The target is a thioredoxin family protein from Thiotrichaceae, possibly a single domain of it, and the binder is an antibody Fv. Every structure and outcome here is a computed prediction, with no measured affinity behind it.

Target sequence: MTQVTFVKKKLENGDWCAKCNDVSARLEKDGTAGFIDRTVVADLADPKSEGIQLAEQYSMDRAPFFVVKDSETNSVEVFDVYFKFKRHMERFAKTA

Starting design: VH: QVQLVQSGAEVKKPGSSVKVSCKASGGEGDGSRRSWVRQAPGQGLEWMGGILSMFKVANYAQKFQGRVTITADESSAYMELSSLRSEDTAVYYCATFGIPADEDPEGYWGQGTLVTVSS VL: DIQMTQSPSTLSASVGDRVTITCRASQNVADYLAWYQQKPGKAPNLLIYKTSNAHTGVPSRFSGSGSGTEFTLTISSLQPDDLATYYCQQDVLPHTFGQGTKVEVK

In silico complex, binder last:
């Protein structure tokens, strides 16, 4: 089983980061939003938000990012570049 | 290419504090991540802590909790170590590392800052 | 914190020898392991990231392998320029380094 978490950054003023909006729009346009199992927030106003905890766990200092977990192999892949996420998921889907 | 440039060597008395700066220059920027590693004379590398500046969170090795503070601004990171002891004499490095997903992480290190603690 | 244990602490080998350094993590770090080379008087340099990926410009004689808790750095044919201390470092926060392996060239 593969679990895909999409992490978006929320600025202190409540707005999404600009790249987060761009990538979200690309997920919809490309039809890849269906790969996302859950979306979580890295809320700059809340250091304990799940998105920040994930960023700390994987030493990811960019947003948005994707965490792709494979429960059978216990492998984790983390992507901060949309095209790399898309290519990975398309290749993975072909082999599944 | 990004270059990490650290502030100069310092001589400190026991009980005082030191603050070392680390500025990124050249290339596309900061990689946003800064870690601090020290090396006492003749000893190995010891991670002290780091900051994810994009998310404004810092993490510290348990050994340094309560004595170290790591901060950052747009291009620079700072490490402050308080209550200095003679065993804190070391070269202090800043570095960018710990990008688990990237194909070829930058892996840059500053030139090091010697901090000598003596009475 | 995750403890990283390297072996051996020191080794001495001849030019052309195959050299193997091991690193054991106290907990599973998946493939989040890096290897650094530090030549005397210099800052460390990244050699290998994510267990087996060579950093740009690293000679092909350096390779990494392993997973989970046990990792290996191999130098397929030791060169005089490889005189250095080598450190493993796990990339799961909080980061930790192994104690180092000093490689001497006979």

Numbering runs sequentially along each chain rather than by an antibody scheme. Binder residues are marked heavy-chain or light-chain; unmarked residues are the target's.

In the starting design, CDR-H2 lies against the target helix carrying I52, A55 and E56 and the loop from S59 to A63. Heavy-chain L52, M54 and F55 pack there, while heavy-chain S32, R33 and S53 hydrogen-bond to D61. Salt bridges join heavy-chain K56 to E12, heavy-chain E103 to K84 and light-chain K50 to E77. Each trial mutates the reference, the best design so far, which begins as this one.

Problem 1. Does heavy-chain L52I/G98R push predicted affinity up or down?

Solution. Down, sharply. In the reference, heavy-chain L52 in CDR-H2 packs against A55, E56, S59 and D61, while heavy-chain G98 in CDR-H3 grazes S59. Isoleucine branches closer to the backbone and arginine adds bulk, so either could spoil the fit. The variant has no reliable pose to show which.

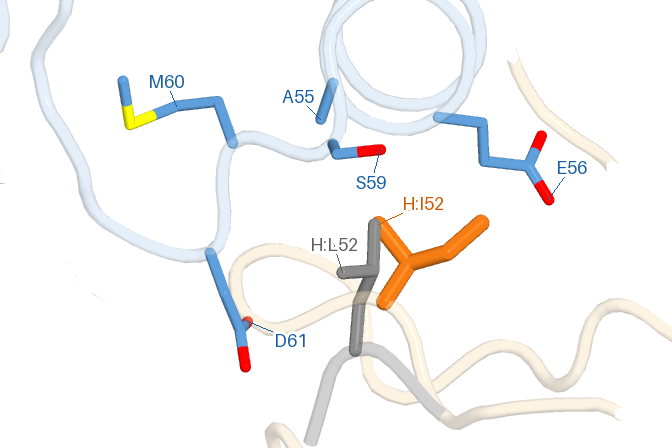
Heavy-chain L52I, overlaid on the reference pose near A55, E56, S59, M60 and D61, with the old side chain gray, the new one orange and target residues blue. Here and below, any dashes link polar atoms that lie close in one sampled model; the description keeps to bonds found in a majority of the models.

Problem 2. Does heavy-chain S53P/G98D make the modelled association less stable?

Solution. Yes, much less, and no dependable pose emerges. The backbone of heavy-chain S53 hydrogen-bonds to D61. Proline lacks an amide hydrogen and restricts the loop, while aspartate brings charge near an acidic surface. Either may be responsible.

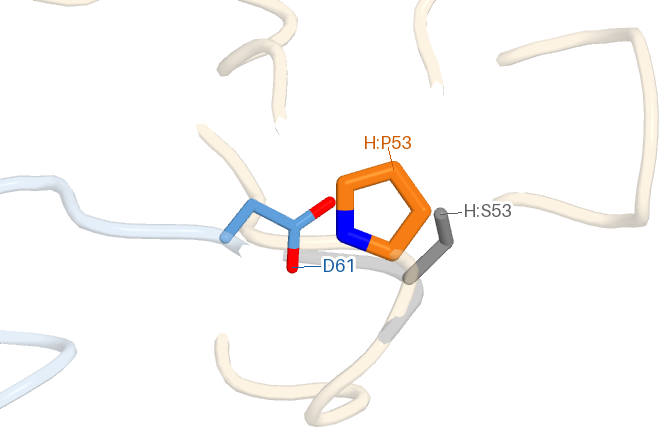
Heavy-chain S53P beside target D61.

Problem 3. Is heavy-chain L52G/K56R a help, a hindrance or neither for predicted binding?

Solution. A large hindrance, leaving the placement uncertain. Glycine removes the leucine's packing surface. Arginine could in principle keep the salt bridge to E12, so lost packing is the likelier cause, though it is not isolated.

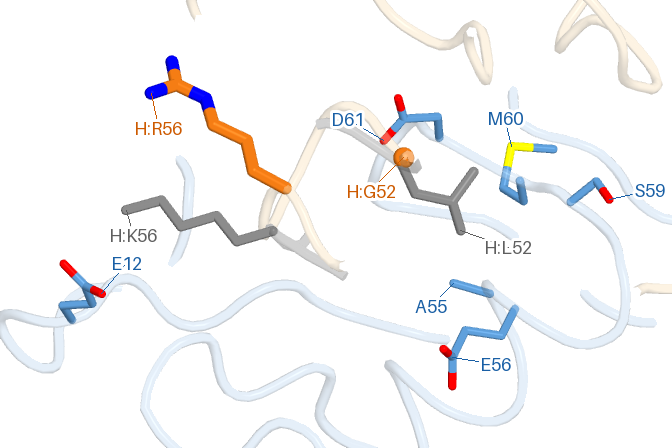
Heavy-chain L52G/K56R, overlaid on the reference pose near E12, A55, E56, S59, M60 and D61.

Problem 4. Which way does heavy-chain L52I/P100G move computed affinity?

Solution. Far down, with no trustworthy pose. Heavy-chain P100 rests against Y58 in the reference. Glycine gives up that ring and may loosen CDR-H3, on top of any cost from the isoleucine.

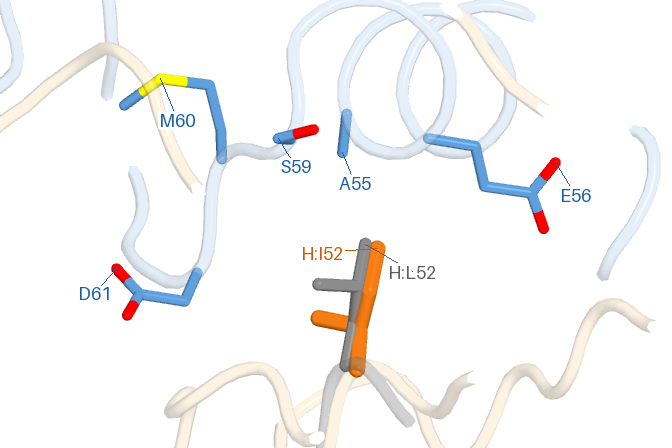
Heavy-chain L52I with target A55, E56, S59, M60 and D61.

Problem 5. Is heavy-chain V57S/G98D predicted to destabilize the complex?

Solution. Yes, greatly, and the binder cannot be placed with confidence. Heavy-chain V57 packs against I52 and E56, and serine is smaller and polar. The aspartate also appears in trial 2, so the loss cannot be pinned on serine.

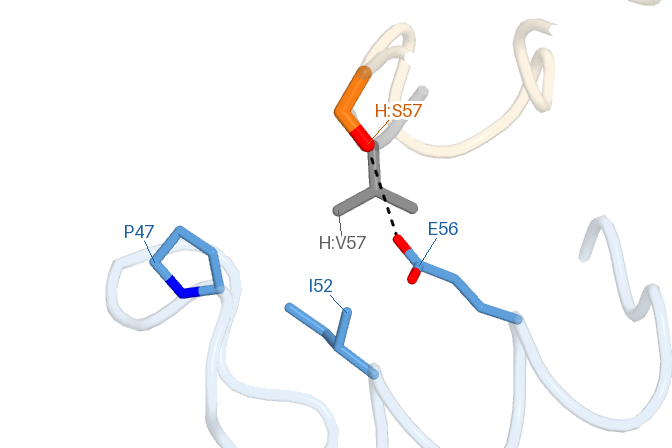
Heavy-chain V57S with target P47, I52 and E56.

Problem 6. What is the predicted verdict on heavy-chain S53D with light-chain D91G?

Solution. A hindrance. Heavy-chain D53 only brushes D61, losing the serine's backbone hydrogen bond, plausibly because the carboxylates repel. In CDR-L3, light-chain D91 grazes S59 and its replacement grazes Q57, a marginal contact either way.

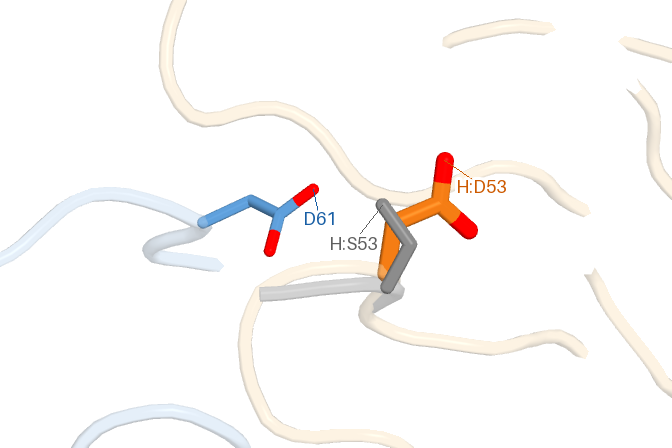
Heavy-chain S53D next to target D61.

Problem 7. Does heavy-chain P100T with light-chain K50Y raise or lower expected affinity?

Solution. It lowers it greatly, and no firm pose results. Threonine replaces the proline ring against Y58, and neutral tyrosine cannot reproduce the CDR-L2 salt bridge to E77. Either could matter.

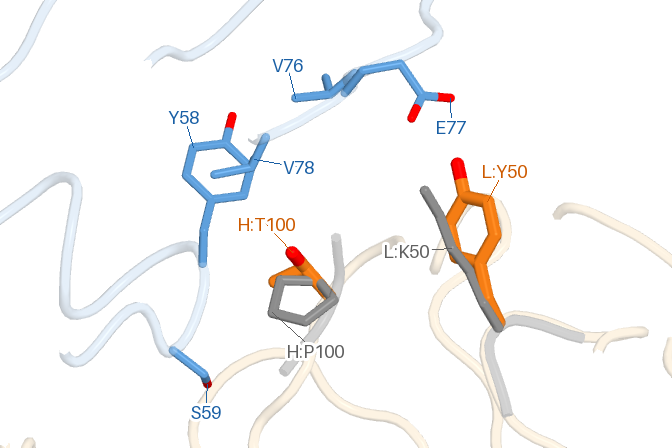
Heavy-chain P100T and light-chain K50Y, overlaid on the reference pose near Y58, S59, V76, E77 and V78.

Problem 8. Does heavy-chain L52I with light-chain Y32S weaken the modelled association?

Solution. Yes, severely, leaving the pose unresolved. Light-chain Y32 in CDR-L1 packs against Y58 and hydrogen-bonds to the V76 backbone. Serine is probably too short for either, but the accompanying isoleucine prevents a separate judgment.

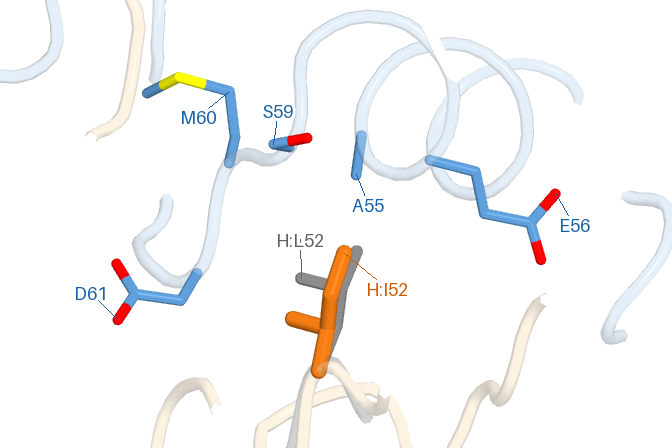
Heavy-chain L52I among target A55, E56, S59, M60 and D61.

Problem 9. Should heavy-chain L52I/G98D help or hinder predicted binding?

Solution. It is a large hindrance, again without a credible pose. Each mutation has now fared badly with several partners. This suggests that the leucine's shape and the glycine's small size both matter, although neither is tested alone.

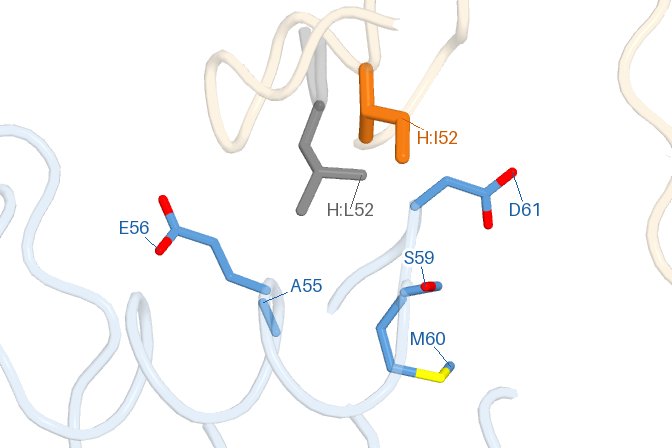
Target A55, E56, S59, M60 and D61 around heavy-chain L52I.

Problem 10. Does computed affinity rise or fall with heavy-chain L52R/N59L?

Solution. It falls steeply, and the placement is unreliable. Arginine offers a complementary charge but may not fit where leucine packs. Leucine at heavy-chain 59, in turn, cannot make the asparagine's hydrogen bond to E56.

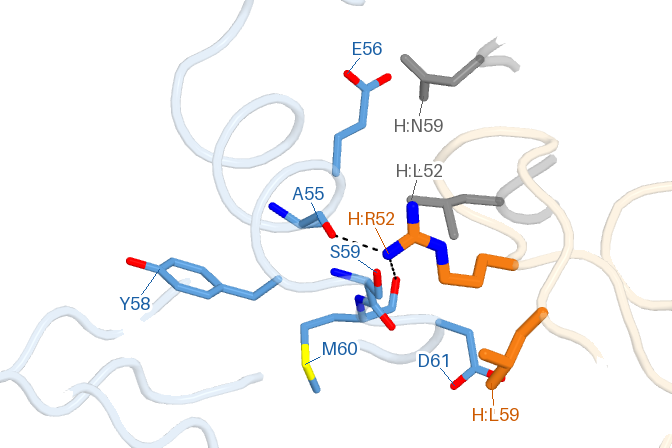
Heavy-chain L52R/N59L with target A55, E56, Y58, S59, M60 and D61.

Problem 11. Does heavy-chain A58P/N59D make the predicted complex less stable?

Solution. No, stability is about the same, and the reference stays. The proline grazes E56, as the alanine does. The aspartate trades a hydrogen bond to E56 for packing beside a like charge, and heavy-chain F55 and V57 lose contact with R62 and I52, respectively. New hydrogen bonds may compensate: heavy-chain G31 to D61, and heavy-chain R33 to E56 and S59.

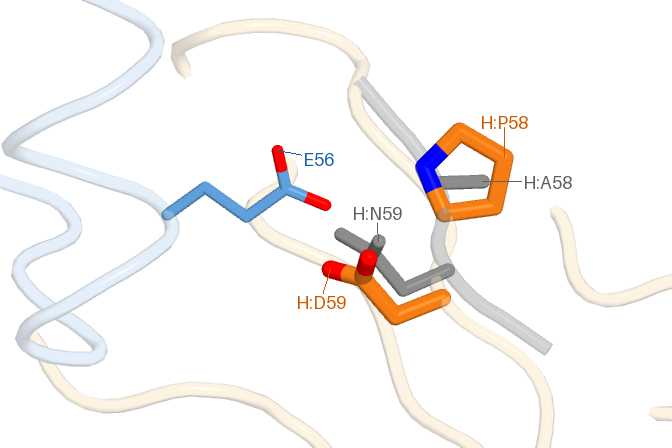
Heavy-chain A58P/N59D beside target E56.

Problem 12. Is heavy-chain R33L/D102T a help, a hindrance or neither for modelled binding?

Solution. A help, and it becomes the reference. In CDR-H1, arginine's hydrogen bonds to S59 and D61 give way to a light leucine contact with S59. In CDR-H3, the aspartate has no steady contact, whereas threonine brushes E77, V78 and F79.

Heavy-chain G31 gains a backbone-to-backbone hydrogen bond with D61. Light-chain K50 now bonds to the V76 backbone, while light-chain Y32 loses that bond and its packing against Y58. Removing a negative charge near E77 may help, but these contacts do not clearly explain the gain.

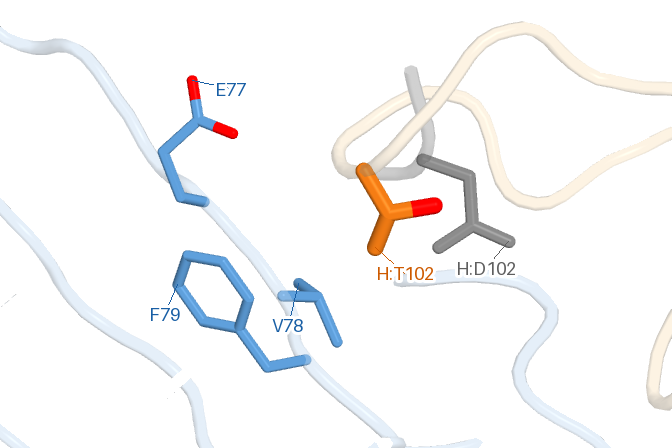
Heavy-chain D102T near E77, V78 and F79, with the earlier binder overlaid on the variant's pose.

Problem 13. Does heavy-chain V57S with light-chain Y32N push predicted affinity up or down?

Solution. Up, and both mutations join the reference. Serine exchanges valine's packing for a hydrogen bond to E56, whose carboxylate suits a hydroxyl. Light-chain Y32 by now only grazes Y58 and V76, so an asparagine without steady contacts probably sacrifices little.

Heavy-chain E28 gains a salt bridge to R62, heavy-chain M54 a backbone hydrogen bond to K9, and heavy-chain F55 packing against F65. Neither mutation earns sole credit. The same serine appears in trial 5, so its partner mutation or the background evidently matters.

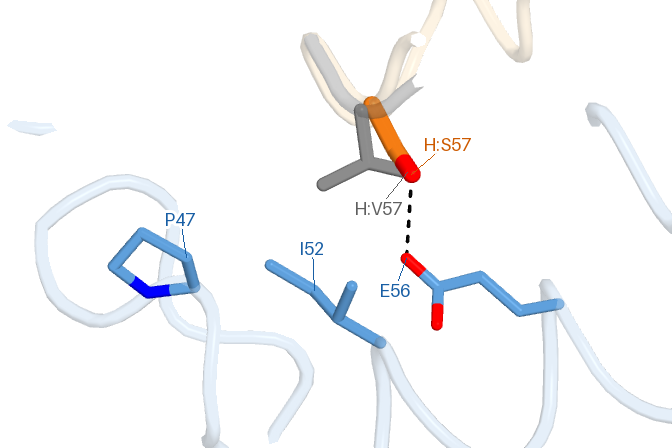
Heavy-chain V57S near target P47, I52 and E56.

Problem 14. Does heavy-chain G31P/A101S make the computed association less stable?

Solution. Yes, so the reference stays. Proline loses glycine's backbone hydrogen bond with D61, and serine swaps alanine's packing against V78 for a hydrogen bond to D80. Heavy-chain I99 gains packing against R62, but heavy-chain E28 and G29 lose their links to R62, and heavy-chain L33 loses a backbone bond with S59. These losses suggest that proline distorts CDR-H1.

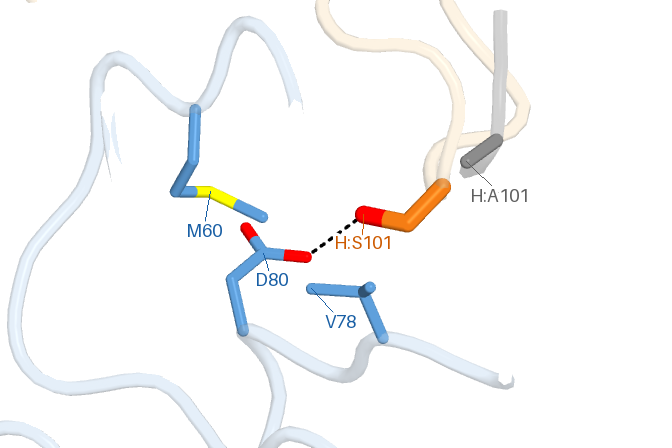
Heavy-chain A101S near M60, V78 and D80, with the earlier binder overlaid on the variant's pose.

Problem 15. What is the verdict on heavy-chain G29A/M54F for predicted binding?

Solution. A large hindrance. Phenylalanine keeps methionine's backbone hydrogen bonds to K9 and D61 and its packing against D61. Alanine loses glycine's backbone bond to R62. Heavy-chain D30 replaces heavy-chain E28 as the salt-bridge partner of R62, and the bond from heavy-chain L33 to S59 disappears. The loop may need glycine's flexibility, though a cost from phenylalanine is not excluded.

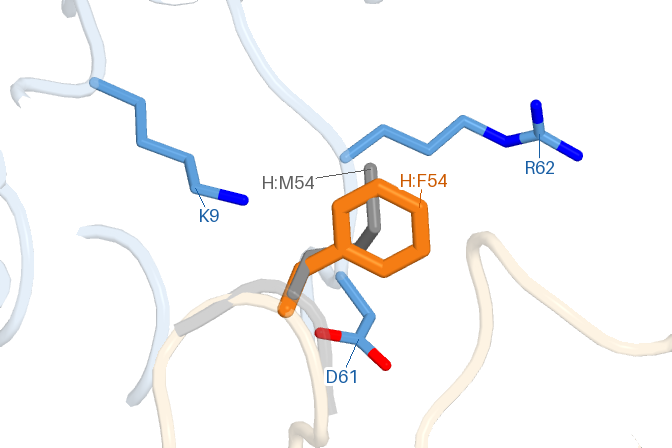
Heavy-chain M54F with target K9, D61 and R62.

The best design is the one from trial 13, carrying heavy-chain R33L/V57S/D102T and light-chain Y32N. It is predicted to bind far better than the start, with a confidently modelled interface.

Final design: VH: QVQLVQSGAEVKKPGSSVKVSCKASGGEGDGSLRSWVRQAPGQGLEWMGGILSMFKSANYAQKFQGRVTITADESSAYMELSSLRSEDTAVYYCATFGIPATEDPEGYWGQGTLVTVSS VL: DIQMTQSPSTLSASVGDRVTITCRASQNVADNLAWYQQKPGKAPNLLIYKTSNAHTGVPSRFSGSGSGTEFTLTISSLQPDDLATYYCQQDVLPHTFGQGTKVEVK

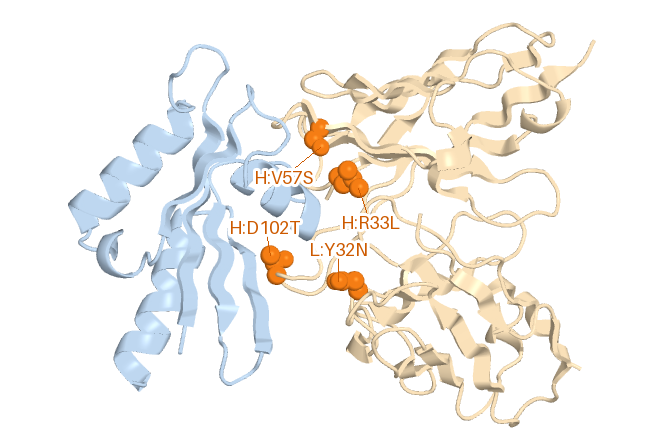
The whole final complex, with the target pale blue, the binder pale orange and side chains that differ from the start as orange spheres.

The predictions favor a binder that grips the target's S59 to A63 loop, largely through backbone hydrogen bonds from heavy-chain G29, G31, L33, S53 and M54. Nonpolar packing comes from leucine at heavy-chain 52 and from aromatic heavy-chain F55, which lies among K9, A42, I52, A55, A63 and F65. Heavy-chain I99 covers M60, heavy-chain A101 covers V78, and light-chain L93 rests against E56.

Polar partners complete the interface: a small hydroxyl at heavy-chain 57 for E56, acids at heavy-chain 28 and 103 for R62 and K84, and a base at heavy-chain 56 for E12. Because all mutations come in pairs, the cautions are inferences. The predictions favor keeping heavy-chain L52, P100 and the glycines at heavy-chain 29, 31 and 98, and avoiding proline or aspartate at heavy-chain 53, beside D61.